# Designing a minibinder against holo-[acyl-carrier-protein] synthase

The target is holo-[acyl-carrier-protein] synthase from Bacillota, the enzyme that attaches a phosphopantetheine arm to acyl carrier protein.

Target sequence: MVKGIGIDLIEINRVKEVFLRFPQKFVERIFTEAEQDYIFSHKNLYPYLAVRFAAKEAVMKSLGCGWGEIGFKEIEVIRNDSGKPGVRLSGRALQRAKNLKITEVLISLSHSRNYGIAQAVSQ

The site is largely helical, with nonpolar residues such as Val18, Phe26 and Phe53 among the basic Arg14, Lys25 and Arg29 and the acidic Glu57. Loops contribute Phe22 and Trp67.

The starting binder has 78 residues and meets the target mainly through its second and third helices.

Starting sequence: SEEEILEIMEKKAEKIAKEAYEKGLLSNAFLFLLFFMLWPEYVKLKGKDYEDLSDEEFDEEFDKLSERLYKYLKKKFQ

Predicted starting complex, target first:
């Protein structure tokens, strides 16, 4: 049974501009080391950076979380055994999911030239 | 004063956030980007250069700015 949904549309260039100005400070607050390794392995990293940031927001929305209730790094975008994007929750995000009896959060990611989009389904 | 600086930042943030809100783009992720975009001006108004701040000073002051602006914008748009 679906318990929540979330979607986020994000401008790739807006994320790129912040990253280029504050690469370390921005990345350190949002992404785990594993996420950074994956993102920076790509020649054109900006779509991957932007969609993973959007994925975290989509997951937050699917959990019904407001600002400061959970951290961006508590929602880790991973690659499943199939090689498709997945989600690992930790900390307060995991506790929120347990309280809502959510056992799984699924995501789907896509991008065009200018935009990234992420969808999350909590179940 | 610090309060006057924060009030200036609130007005600047509101102007940008209003445009995003009207387009359906206002989100926690957007706000986080907005706070980074406003960070240099905030530090400059406090009489400093953001490149000179220690990591601890950054964490403390960025969190202060972010929490203040989020609370203000939440009241205005939600």
């Amino acid at each position: 049974m679906v318990k929540g949904i979330g979607i986020d549309l994000i401008e790739i260039n807006r994320v790129k501009e912040v990253f280029l100005r504050f690469p370390q400070k921005f990345v350190e607050r949002i992404f785990t080391e594993a996420e950074q390794d994956y993102i920076f392995s790509h020649k054109n990293l900006y779509p991957y950076l932007a969609v993973r940031f959007a994925a975290k927001e989509a997951v937050m929305k699917s959990l019904g979380c407001g600002w400061g209730e959970i951290g961006f790094k508590e929602i880790e975008v991973i690659r499943n055994d199939s090689g498709k994007p997945g989600v690992r929750l930790s900390g307060r995000a995991l506790q929120r999911a347990k309280n809502l009896k959510i056992t799984e959060v699924l995501i789907s990611l896509s991008h065009s030239r200018n935009y990234g989009i992420a969808q999350a389904v909590s179940q | 004063s610090e309060e006057e600086i924060l009030e200036i930042m609130e007005k600047k943030a509101e102007k940008i956030a209003k445009e995003a809100y009207e387009k359906g783009l206002l989100s926690n992720a957007f706000l986080f980007l907005l706070f980074f975009m406003l960070w240099p001006e905030y530090v400059k108004l406090k009489g400093k250069d953001y490149e000179d701040l220690s990591d601890e000073e950054f964490d403390e002051e960025f969190d202060k700015l972010s929490e203040r602006l989020y609370k203000y914008l939440k009241k205005k748009f939600q």

All structures and effects on binding described here are computed, not measured. Each round alters the best design so far, called the current lead, and is judged against it. Target residues are marked as such; all others belong to the binder.

## Helix 2 and its surroundings

Round 1 makes the changes Ala29→Arg and Leu33→Trp, and this binder is predicted to engage the target less tightly than the current lead. Arg29 adds a salt bridge to target Asp8 and a hydrogen bond to the backbone of target Leu9. However, Leu33 lay among target Arg14, Val15, Val18, Phe26 and Phe53, and tryptophan retains only Val18. The large indole may fit this pocket poorly, costing more than the new polar bonds repay.

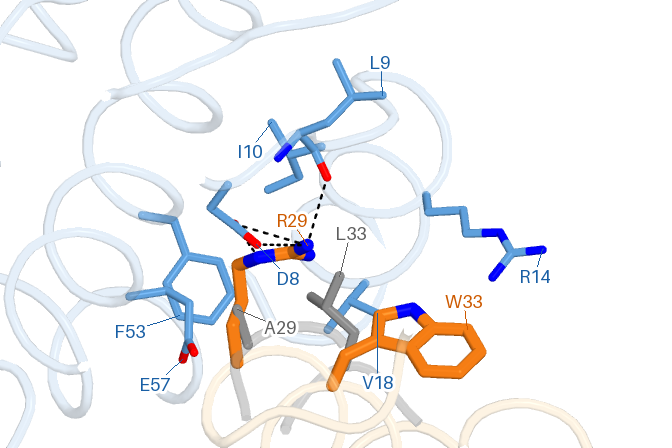
Ala29→Arg and Leu33→Trp near target Asp8, Val18, Phe53 and Glu57, with old side chains gray, new ones orange and target residues blue. Here and below, any dashes link polar atoms that lie close in one sampled model; the text goes by what most predictions agree on, which may be fewer bonds.

Round 2 pairs Leu25→Glu with Phe36→Met. One would expect this variant to bind more weakly than the current lead. Position 25, in a loop, had little contact to lose. In helix 2, methionine still reaches target Val18 and Phe22 but gives up target Lys25 and Phe26, suggesting that a broad ring covers this patch better.

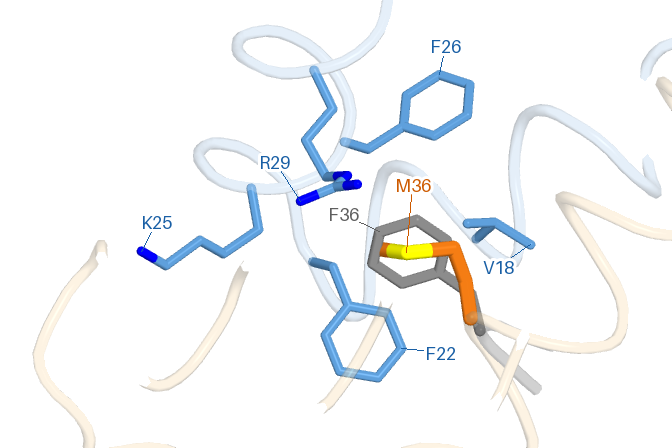
Phe36→Met beside target Val18, Phe22, Lys25 and Phe26.

The round 3 variant, with Leu33→Phe, Met37→Phe and Asp59→Asn, may well bind far less tightly. Phe33 keeps the leucine's partners and adds target Ile10, while Phe37 finds no steady partner. On helix 3, the salt bridge from Asp59 to target Arg29 becomes a neutral hydrogen bond. Ser27 and Ala29 also lose their packing against target Glu57, so both lost charge and disturbed seating could contribute.

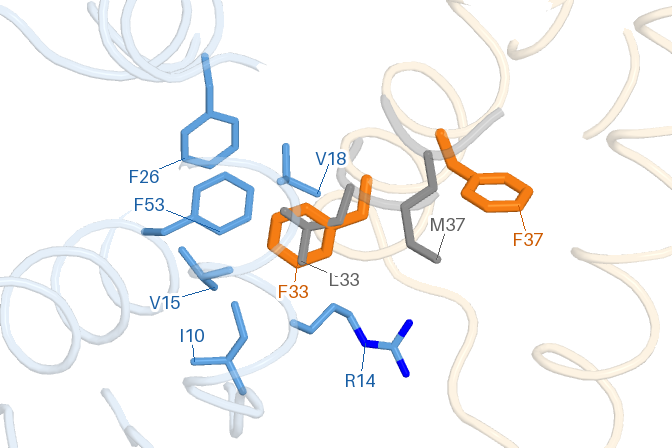
Leu33→Phe and Met37→Phe near target Ile10, Arg14, Val18 and Phe53.

## Around target Arg14, Arg29 and Trp67

In round 4, Ser66→Arg probably leaves the binder holding the target about as tightly. The helix 3 serine only grazed target Trp67. Arginine brings a positive charge near target Arg29, and Phe32 loses touch with target Phe26 and Phe53. These contacts do not explain the tolerance, and the change is not kept.

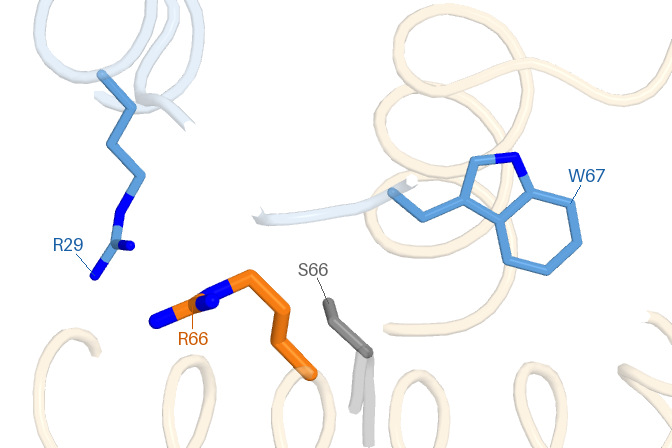
Ser66→Arg near target Arg29 and Trp67.

Round 5 combines Leu25→His, Ser27→Leu and Tyr70→Trp, and predicted binding falls sharply. Previously, the loop residue Ser27 rested against target Glu57, and Tyr70 on helix 3 lay against target Trp67 and hydrogen-bonded to its backbone. The variant cannot be placed reliably on the target, so there are no new contacts to interpret.

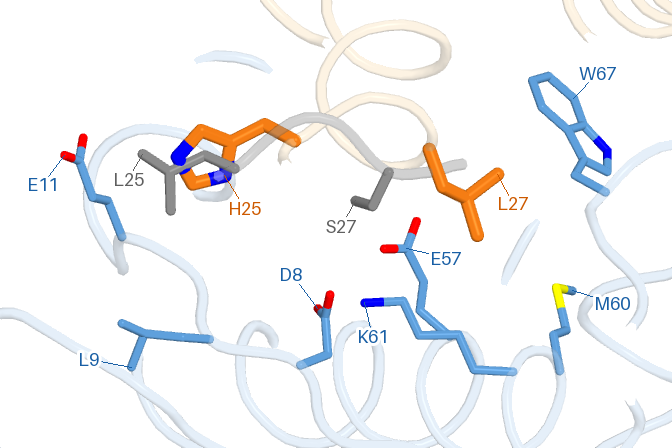
Ser27→Leu and Leu25→His, with target Leu9, Glu11 and Glu57.

Round 6 introduces Phe35→Met and Met37→Glu in helix 2, and predicted affinity improves. Position 35 gives up its contact with target Trp67. Met37 only brushed target Arg14 and Val18, whereas glutamate forms a salt bridge with the arginine and rests against the valine. Phe30 also gains a backbone hydrogen bond to target Arg14. The charge pair is a plausible cause, though neither change is tested alone. Both enter the current lead.

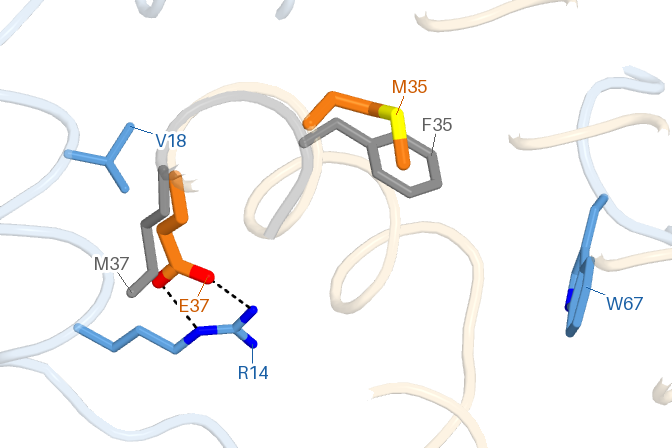
Met37→Glu and Phe35→Met, with target Arg14, Val18 and Trp67.

The round 7 binder bears Asp63→Arg and Phe77→His, both in helix 3, and is modelled as engaging the target much less tightly. The charge reversal removes a salt bridge to target Arg29, and the new arginine lies against target Trp67 and Gly68 instead. Position 77 loses a faint contact with that tryptophan. The broken charge pair is the likelier cause.

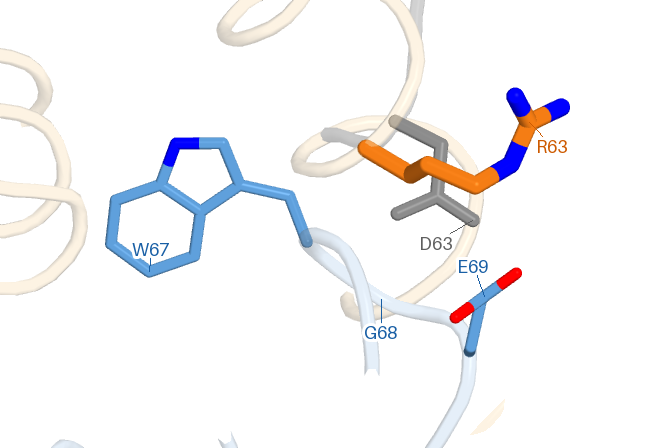
Asp63→Arg near target Trp67, Gly68 and Glu69, with the old binder laid onto the new pose.

## The Phe22 edge and the nonpolar center

Round 8 tries Tyr50→Trp, which one would expect to bind about as tightly as the current lead. The loop tyrosine hydrogen-bonds to target Arg21 and touches target Phe22, while tryptophan lies against both. Extra surface may offset the lost bond. Tyrosine stays.

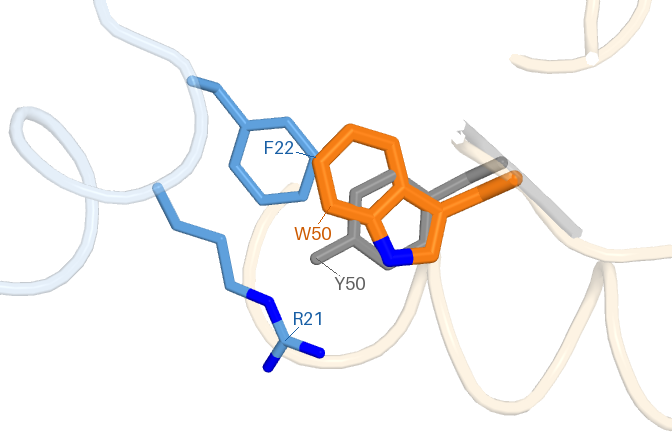
Tyr50→Trp beside target Arg21 and Phe22.

Round 9 brings Phe32→Ala, Trp39→Leu and Asp63→Tyr, and the variant may well bind far more weakly. Phe32 reached from helix 2 to target Phe26, Arg29, Ile30, Phe53 and Phe72, of which alanine touches only Phe53. Leu39 loses target Phe22, and Tyr63 trades the salt bridge to target Arg29 for contact with target Gly68. The binder shifts position, and any of these losses could be responsible.

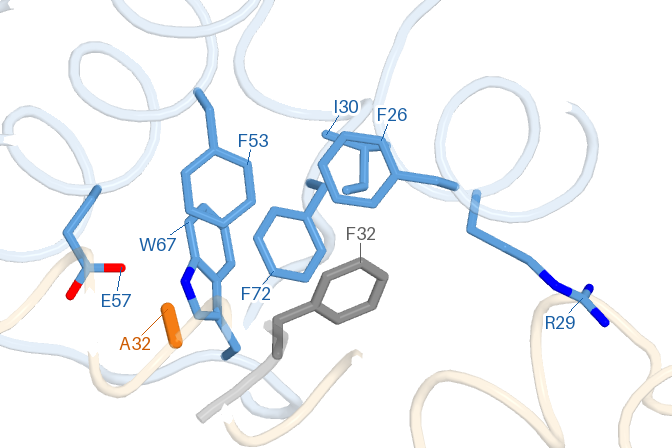
Phe32→Ala among target Phe26, Ile30, Phe53 and Phe72.

In round 10, Asn28→Leu, Phe32→Trp and Lys74→Tyr probably leave the binder much more loosely attached. Leu28, in helix 2, keeps the backbone hydrogen bond to target Glu57 but loses target Met60 and the bond to the backbone of target Gly68. Trp32 exchanges target Phe26 for Trp67. Tyr74 drops the lysine's hydrogen bond to the backbone of target Trp67. Exposed loop backbone suits polar partners, so their removal may matter, as may the added bulk.

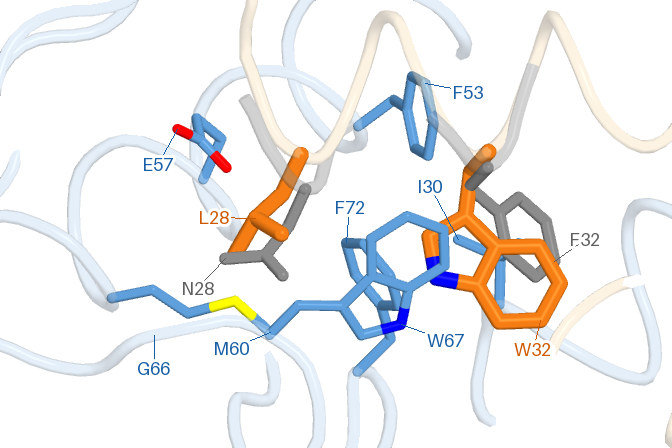
Phe32→Trp and Asn28→Leu near target Phe53, Glu57, Met60 and Trp67.

Round 11 changes the C-terminal residue, Gln78→Glu, and predicted binding stays about level. Glutamate keeps the contact with target Trp67 and adds a hydrogen bond to its backbone, while Asn28 loses its bond to target Gly68. The two effects may cancel, and glutamine is retained.

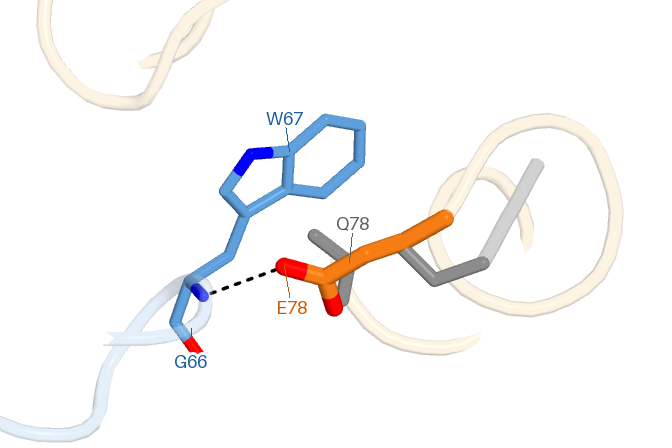
Gln78→Glu beside target Gly66 and Trp67.

Round 12 tests Trp39→Phe in helix 2, and computed affinity rises. Both rings touch target Phe22, but with the smaller one in place, Phe58 of helix 3 reaches that residue too. Trimming the indole perhaps lets the helices close around the target's ring. The change joins the current lead.

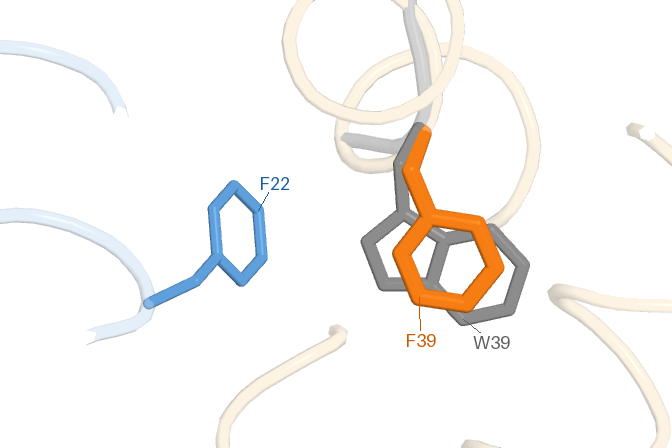
Trp39→Phe beside target Phe22.

With Leu31→Gly, Leu33→Tyr and Phe62→Leu, the round 13 binder is predicted to engage the target far less tightly. Gly31 scarcely reaches target Trp67, which the leucine touched, and glycine tends to destabilize helices. Tyr33 abandons the leucine's pocket and merely skims target Val18. Position 62 keeps its contact with target Arg29, so the helix 2 changes are the stronger suspects.

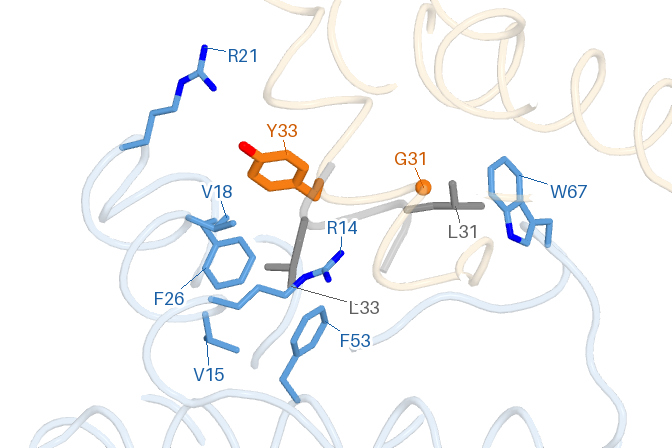
Leu33→Tyr and Leu31→Gly, with target Val15, Val18, Phe53 and Trp67.

## The rim at Arg21 and Lys25

Round 14 combines Glu2→Asp with Tyr50→Trp, and one would expect roughly unchanged binding. Position 2, in helix 1, has no steady target contact in either form. Trp50 again replaces the hydrogen bond to target Arg21 with packing, and Phe39 loses contact with target Phe22. Neither change is adopted.

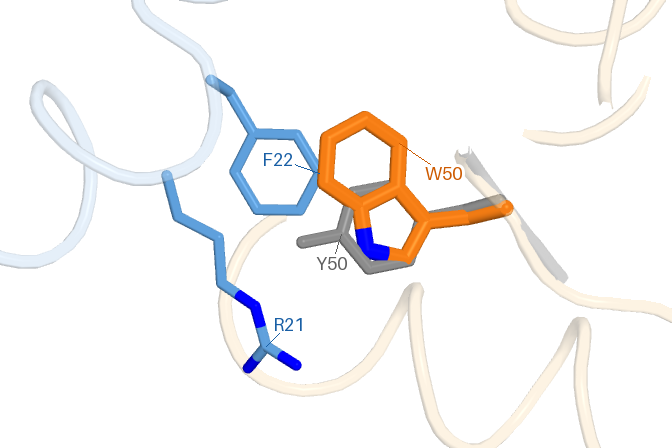
Tyr50→Trp, made alongside Glu2→Asp, next to target Arg21 and Phe22.

Round 15 applies only Tyr50→Trp, and this variant may well bind about as tightly as the current lead. The contacts shift as in round 14, which suggests that Glu2→Asp was hiding no effect and that either ring serves at position 50.

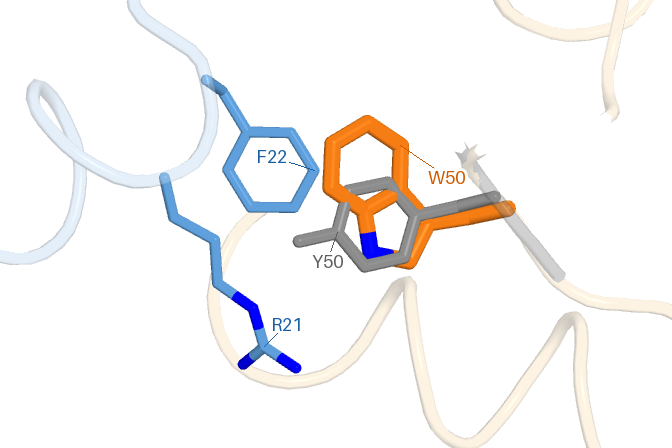
Tyr50→Trp alone, next to target Arg21 and Phe22.

In round 16, Pro40→Asn and Asp59→Gln probably leave the binder far weaker. The helix 2 proline sat against target Arg21 and Phe22, which asparagine hardly reaches, and Tyr50 loses its bond to that arginine. Asp59 formed salt bridges with target Lys25 and Arg29; glutamine offers only a hydrogen bond to the latter. This echoes round 3, although neither round isolates position 59.

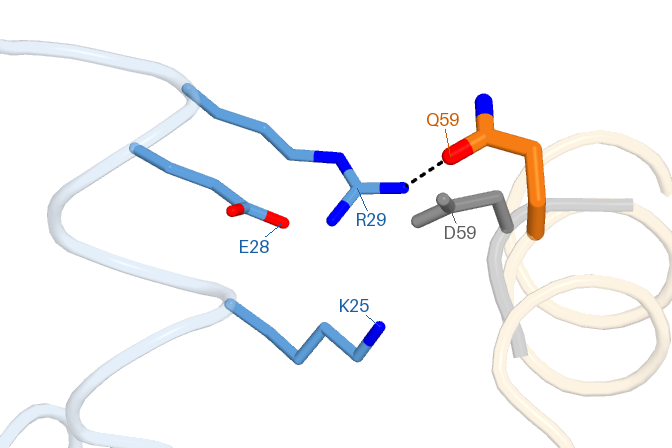
Asp59→Gln near target Lys25, Glu28 and Arg29.

## The Trp67 loop and its neighbors

Round 17 makes the change Tyr70→Glu, and predicted binding hardly moves. The ring's contact with target Trp67 gives way to a hydrogen bond with the backbone of target Gly68, apparently an even exchange. Tyrosine remains in the lead.

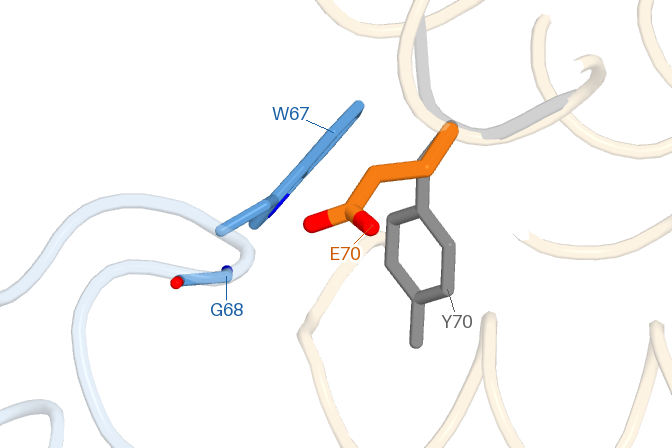
Tyr70→Glu beside target Trp67 and Gly68.

Round 18 tests Leu31→Glu, and predicted affinity is reduced. The leucine lay against target Trp67, but glutamate makes no lasting contact. Leu26 also loses that tryptophan, and Asn28 trades target Met60 and Gly68 for further contact with target Glu57. Unlike position 70, this spot seems to need a nonpolar side chain against the indole.

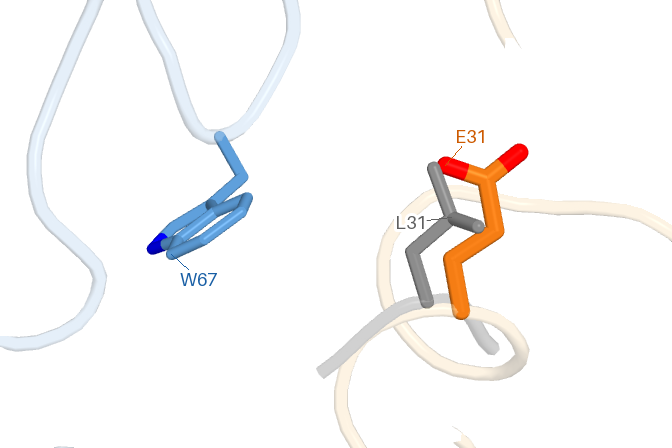
Leu31→Glu beside target Trp67.

The round 19 binder bears Phe32→Met, Glu51→Lys and Ser66→Arg, and is predicted to engage the target more tightly than the current lead. Met32 keeps target Ile30, Phe53 and Phe72 while releasing Phe26 and Arg29. Loop position 51 has no steady contact before or after, Arg66 again sits near the like charge of target Arg29, and Tyr70 gains target Gly68. Flexible methionine may settle more easily into the pocket, but the contacts do not clearly explain the gain. All three changes are kept.

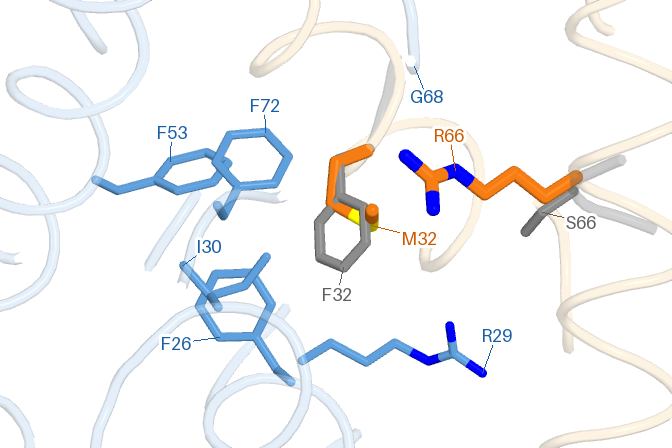
Phe32→Met and Ser66→Arg near target Arg29, Ile30, Phe53 and Phe72.

## What this target wants

The best design overall is that of round 19, carrying Phe32→Met, Phe35→Met, Met37→Glu, Trp39→Phe, Glu51→Lys and Ser66→Arg. Its interface is modelled with confidence, and it is predicted to bind far better than the starting design.

Final sequence: SEEEILEIMEKKAEKIAKEAYEKGLLSNAFLMLLMFELFPEYVKLKGKDYKDLSDEEFDEEFDKLRERLYKYLKKKFQ

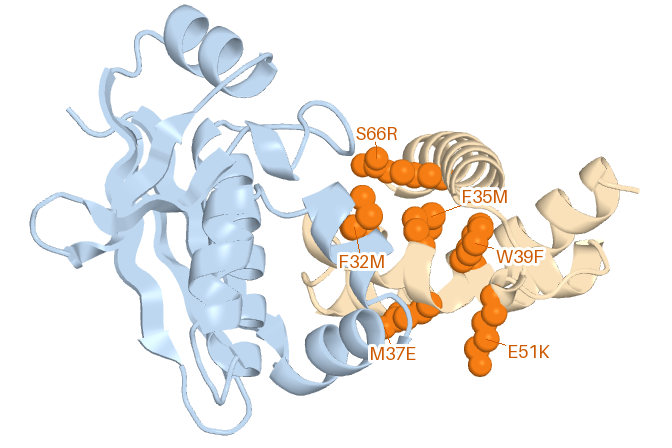
The final complex, with the target pale blue, the binder pale orange and side chains that differ from the start as orange spheres.

The predictions favor a closely fitted nonpolar face on helix 2: Leu31 against target Trp67, Met32 against target Ile30, Phe53 and Phe72, Leu33 beside target Val15 and Val18, and Phe36 and Pro40 around target Phe22. Phenylalanine is preferred to tryptophan at 39. At the start of this helix, Asn28 and Ala29 hold target Glu57 through backbone hydrogen bonds.

Around that face, the predictions favor acids opposite the target's basic residues: Glu37 for target Arg14, and Asp59 and Asp63 for target Arg29, with Asp55 and Asp59 meeting target Lys25. Positions 2, 50, 66, 70 and 78 tolerate the substitutions tested alone or nearly so.

The clearest thing to avoid is an acid at 31. Aromatic rings at 33, alanine or tryptophan at 32, and loss of the charge at 59 or 63 also accompany weaker predicted binding, though always alongside other changes, so those cautions are less certain.